# A minibinder against a Leuconostoc DUF3892 protein

The target was a DUF3892 domain-containing protein from Leuconostoc.

Target sequence: MGRYLVYEVKYVENQISGYKHIDRVKAFNEDSGSNLEFTREEVVDHLRQAYLYNTKFYTYFKKNGVWTVGQQIILFEGKYITTVSNNKKEDNLGELPEY

Starting binder sequence: QYTVAELRRILRDPRERRRFTRRVQREMAREQRRRRGRRRGRRRLTETQQEILVEYILRVLIAQRQAGRPLPSEEEIMREIIREAEREAEIQNQ

Predicted structure:
């Protein structure tokens, strides 16, 4: 069972549309103890098959000084990387630190 | 037993998706009463949030079927959605 805890996000702006989207994320793999970097395409590929491989992504942040597992990261409309609390058609992982 | 065509219909038709989501909510309420009565607060996602989660899970199931894996039974699908919805509701109250 693989859980990836996403703790930092890199957004990029589309030069034509002006909209921001996720370029890549940094995640901690609970099983291996390793820090990894995933491109947007890699995250999407994993999310499309999440329940098949028992692989899940969650936000991960400090709350009152303690690293806390947050909301599950999902694909909205099959393409936007988000959580169920963010119901807009856009990539949005909330207030995670950006790099 | 759901077919891929039935799951796609639920995804494409807003009425079918709302109907399915409300069924999820009813089953969640029944399970909560069975397990613990009234002792704990009964947190749940809004209908919109639940629909977003349902859409995601059903799309993943269709993708898995297209990759050659069998679809789970209706009961297994419902149970999985309920479990995930309960977890997400609990997280929102942290």

All structures and outcomes described here came from computation, and none was measured.

## The C-terminal end and the middle of helix 3

Trial 1, Q94→F, left predicted binding essentially unchanged. The binder's terminal Q94 had made a backbone hydrogen bond to target K63, whereas phenylalanine only grazed that residue. The ring apparently found little to cover, and the starting design remained the parent sequence.

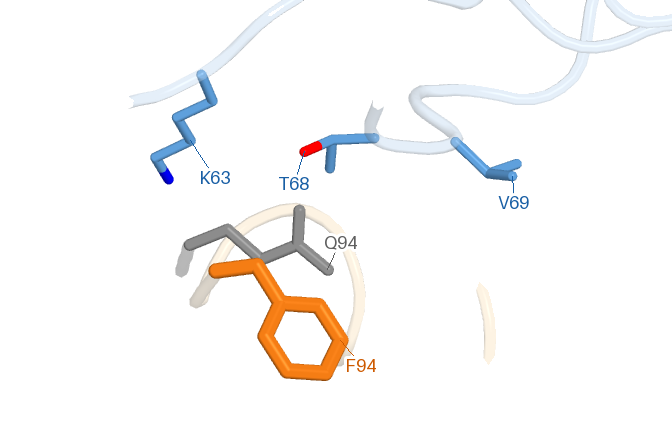
Q94→F is shown with the old side chain in gray, the new one in orange, and target K63, T68 and V69 in blue. Each close-up shows one of several predicted models, with close polar atoms joined by dashes; the description keeps to bonds found in a majority of the models.

In trial 2, Y56→L + E84→T made predicted binding much weaker. Y56, on binder helix 3, had rested against target L47, I74 and L75 and hydrogen-bonded to the L47 backbone. E84, on helix 4, had formed a salt bridge with target K56. The variant could not be placed reliably, and either edit might have been responsible.

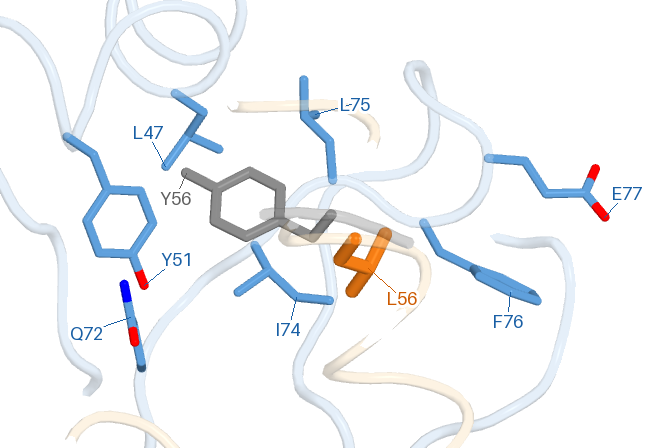
Y56→L is overlaid on the parent pose beside target L47, I74 and L75.

Q92→L, in trial 3, strengthened the modelled interaction and entered the parent sequence. This helix 4 position traded a hydrogen bond to target S85 for light contact with target Q71 and S85. Elsewhere, binder E84 gained a hydrogen bond to target Q72, while binder E80 lost contact with target Y51. These exchanges did not clearly explain the gain.

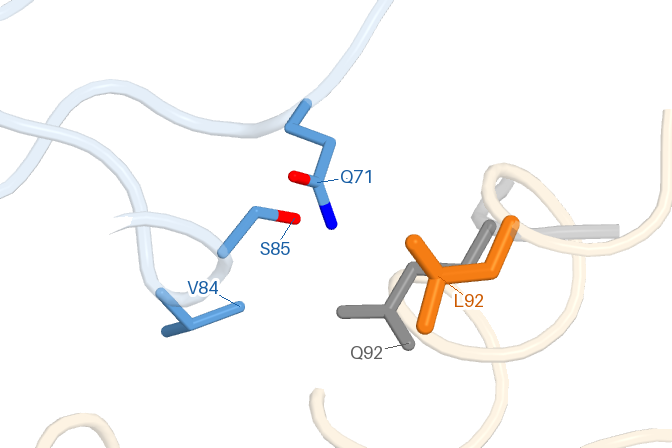
Q92→L is shown near target Q71, V84 and S85.

With Y56→N in trial 4, predicted binding fell sharply, and no dependable binding geometry emerged. Asparagine can form hydrogen bonds, but it was probably too short and polar to replace a ring lying against target L47, I74 and L75.

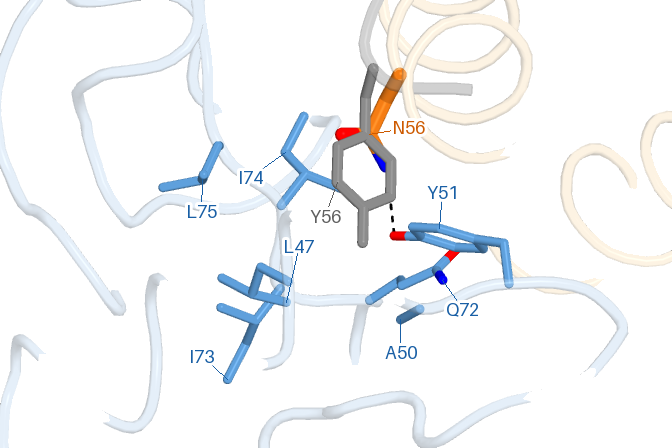
Y56→N appears among target L47, Y51, I74 and L75.

## Helix 3 and the preceding loop

Trial 5, I52→W, greatly weakened the modelled interaction. Isoleucine had fitted against target F76, V84 and N87. Tryptophan reached target I74, T82 and K88 but left V84, and binder E84 lost its hydrogen bond to target Q72. The bulky ring may have spoiled a close fit despite its wider reach.

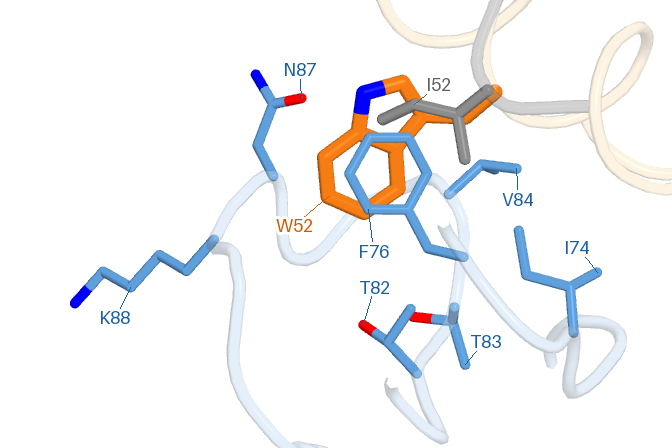
I52→W is shown with target I74, F76, V84 and N87.

After Y56→F + Q64→V in trial 6, predicted binding was far weaker. Phenylalanine kept the ring contacts but, lacking a hydroxyl, lost the hydrogen bond to target L47. Valine only brushed target L52, where glutamine had packed, and binder I52 lost contact with target V84. The missing hydroxyl was a plausible cause, although the paired edits prevented a firm assignment.

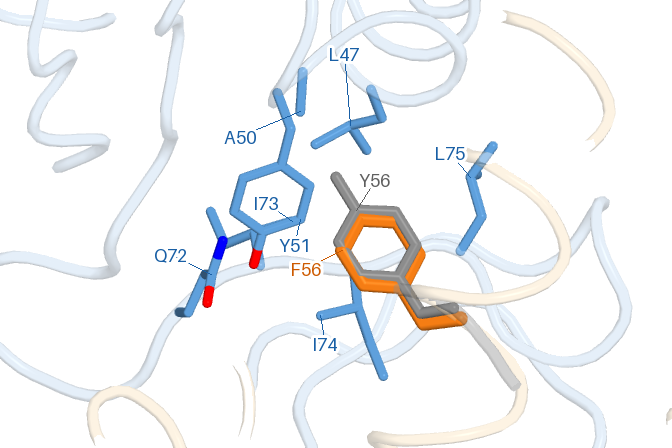
Y56→F appears beside target L47, I74 and L75.

L45→V, in trial 7, also made predicted binding much weaker. This loop leucine had merely skimmed target V84, and valine made no lasting contact. So small a local change hardly explained the result, although binder E84 and E88 both lost interactions with target Q72, suggesting a wider shift.

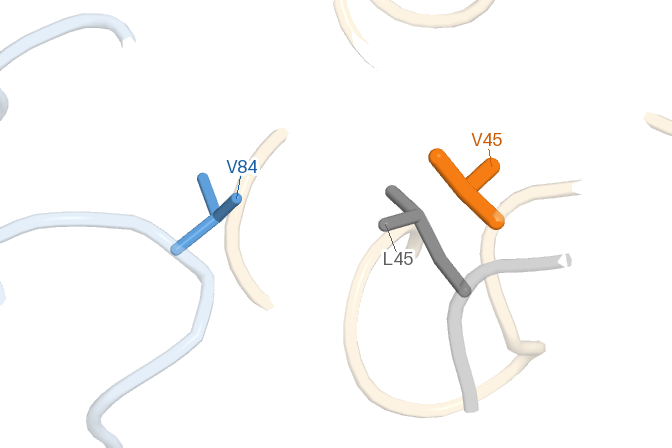
L45→V is shown near target V84.

## Polar positions on helices 3 and 4

In trial 8, R87→F weakened the modelled interaction severely. On helix 4, arginine had lain against target Y58 and hydrogen-bonded to the backbone of target G70. A phenylalanine side chain cannot donate that bond, which may explain why the variant had no reliable placement.

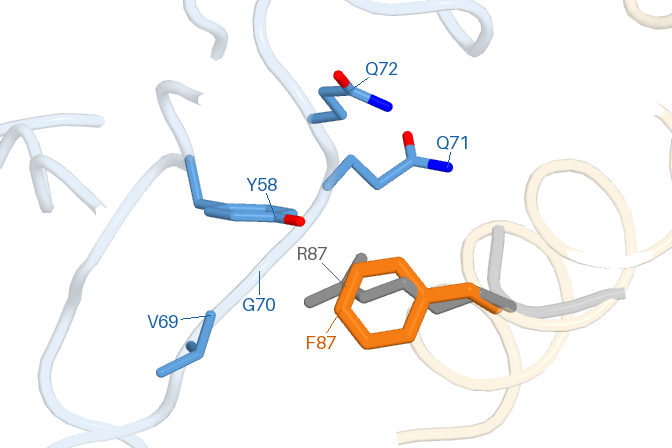
R87→F is overlaid on the parent pose near target Y58 and G70.

Trial 9, E55→D, made little difference to predicted binding and was not retained. The shorter acid on helix 3 preserved the hydrogen bond to the backbone of target E77, while its packing moved from E77 to target F76. Either length seemed acceptable there.

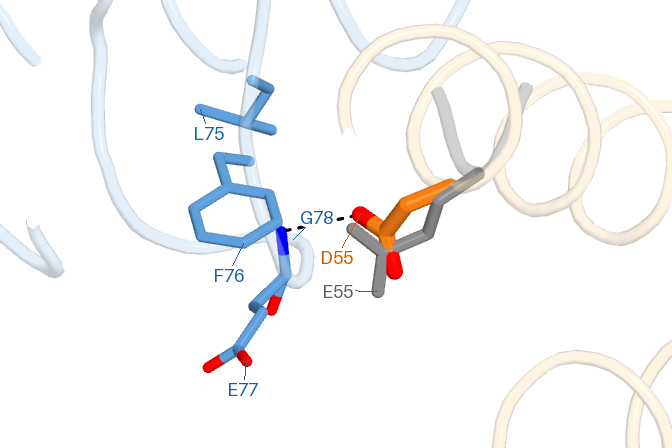
E55→D appears beside target F76 and E77.

Q49→E + E88→D left predicted binding far weaker in trial 10, with the binder's position uncertain. Both original residues had contacted target V84, and E88 had also hydrogen-bonded to target Q71 and the Q72 backbone. A new charge beside valine, a shorter reach from helix 4, or both could have contributed.

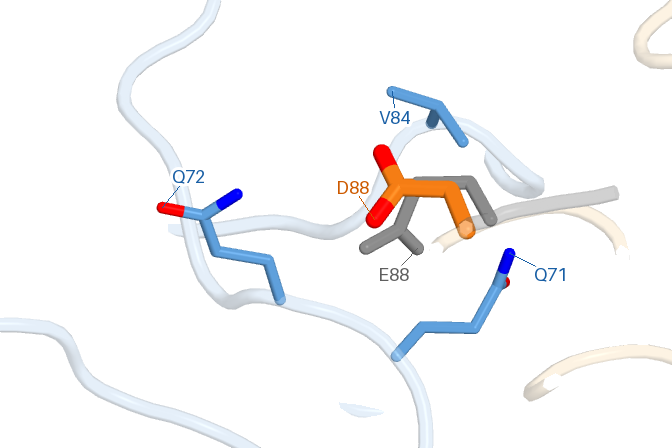
E88→D is overlaid on the parent pose with target Q71, Q72 and V84.

With E88→Q in trial 11, the modelled interaction became weaker. Glutamine kept the packing and backbone hydrogen bond at target Q72 but lost the contacts with target Q71 and V84. Because the two side chains are similar in size, the carboxylate itself probably mattered.

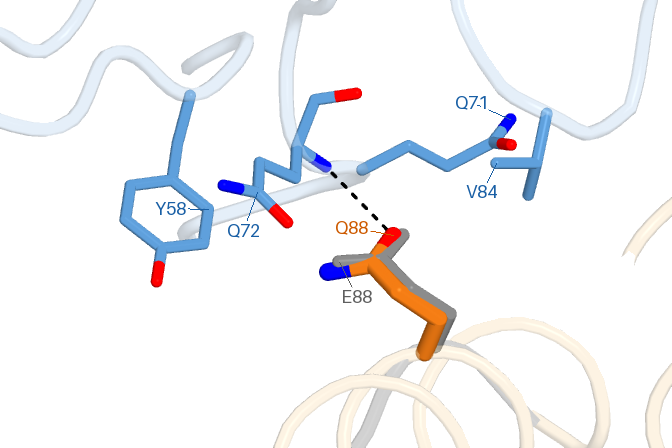
E88→Q is shown among target Y58, Q71, Q72 and V84.

Trial 12, R83→K, left predicted binding about the same. Neither side chain engaged the target steadily from this helix 4 position, consistent with a neutral exchange of positive residues. The parent sequence still carried only Q92→L.

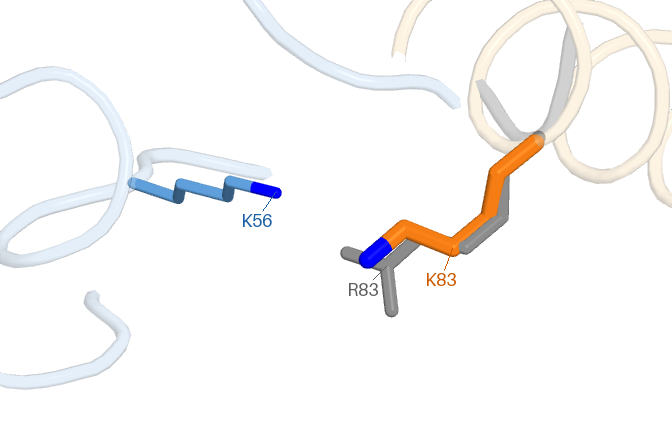
R83→K is shown with target K56.

## Helix 3 opposite the target helix

In trial 13, E55→M + Q64→A gave stronger predicted binding, and both edits joined the parent sequence. Methionine gave up the hydrogen bond to target E77 and only grazed target F76 and E77. Alanine sat against target Y51, whereas glutamine had contacted target L52. Binder L61 and A67 also gained contacts with target Y51 and L52, respectively. The smaller side chain may have let the helices approach, but neither edit was tested alone.

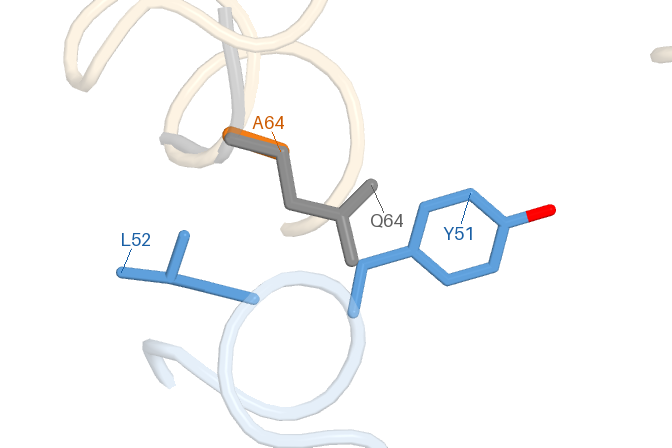
Q64→A appears opposite target Y51 and L52.

A63→V strengthened the modelled interaction further in trial 14 and was carried forward. Alanine had scarcely reached target R48, whereas valine settled against it. The added methyl groups probably filled space beside the arginine.

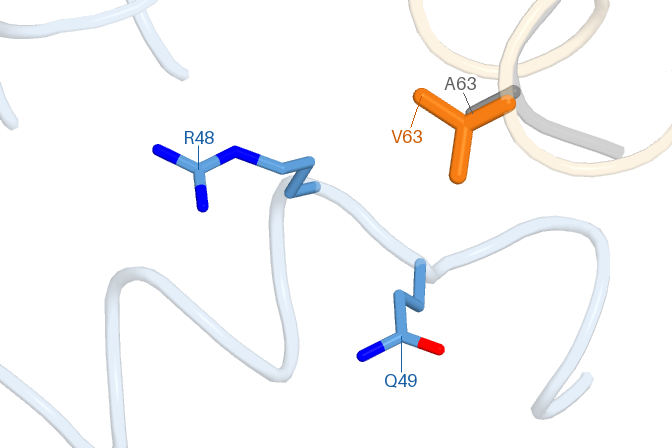
A63→V is shown beside target R48 and Q49.

## Helix 4 near target K56

Trial 15, E76→V + E84→D, produced no appreciable change in predicted binding, and neither edit was kept. Binder position 76 had no persistent target contact before or after. Aspartate preserved the salt bridge to target K56, although binder E88 lost its hydrogen bond to target Q71.

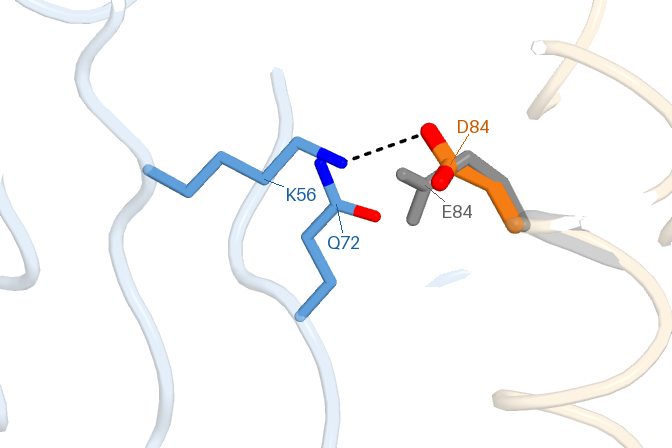
E84→D appears with target K56 and Q72.

E84→D alone, in trial 16, made predicted binding much weaker. The parent's glutamate had paired with target K56, but this variant could not be positioned with confidence. Shorter reach was an insufficient explanation, since aspartate had formed that bridge in trial 15. The contacts did not reveal why E76→V altered the response.

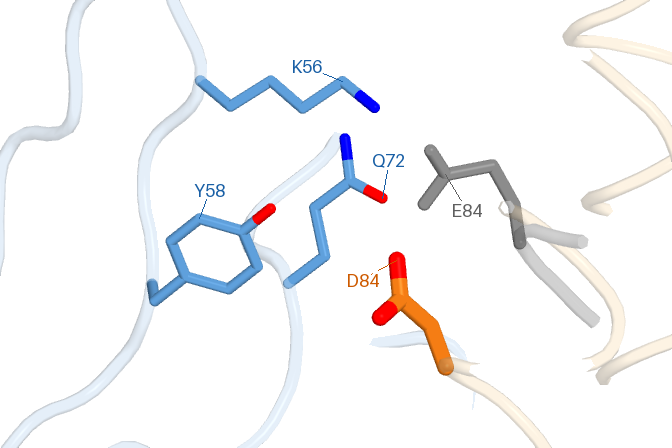
E84→D is overlaid on the parent pose near target K56, Y58 and Q72.

## The whole interface

The best design came from trial 14 and carried E55→M + A63→V + Q64→A + Q92→L. Its predicted binding was far stronger than that of the starting design, and its interface was modelled with confidence.

Final binder sequence: QYTVAELRRILRDPRERRRFTRRVQREMAREQRRRRGRRRGRRRLTETQQEILVMYILRVLIVARQAGRPLPSEEEIMREIIREAEREAEILNQ

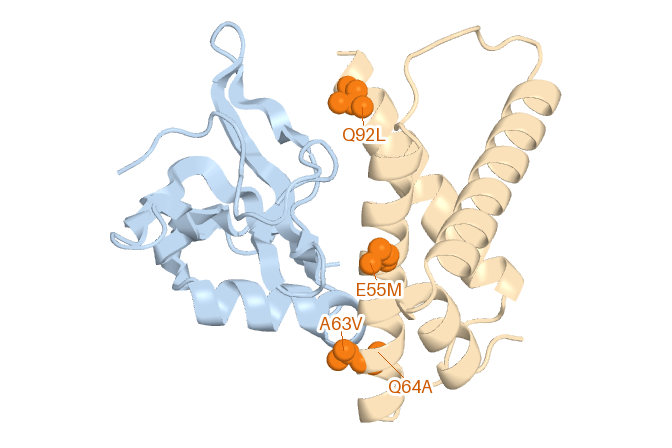
The final complex is shown with the target in pale blue, the binder in pale orange, and side chains differing from the start as orange spheres.

On binder helix 3, the predictions favored closely fitted, largely nonpolar side chains. Isoleucine at 52 suited target F76, V84 and N87. Tyrosine at 56 supplied a ring for target L47, I74 and L75, together with a hydroxyl for the L47 backbone. Against the target helix, the preferred design placed valine at 63 beside target R48 and alanine at 64 beside target Y51 and L52, although alanine's contribution was never separated from that of binder M55.

On helix 4, the predictions favored long, charged side chains: glutamate at 84 for target K56, arginine at 87 for target Y58 and G70, and glutamate at 88 for target Q71 and Q72. Leucine was preferred to glutamine at 92, while positions 55, 83 and 94 tolerated the replacements tried.

The changes to avoid, by these predictions, were replacing binder Y56, putting a bulky ring at 52 or 87, neutralizing E88, and shortening L45 or, on its own, E84.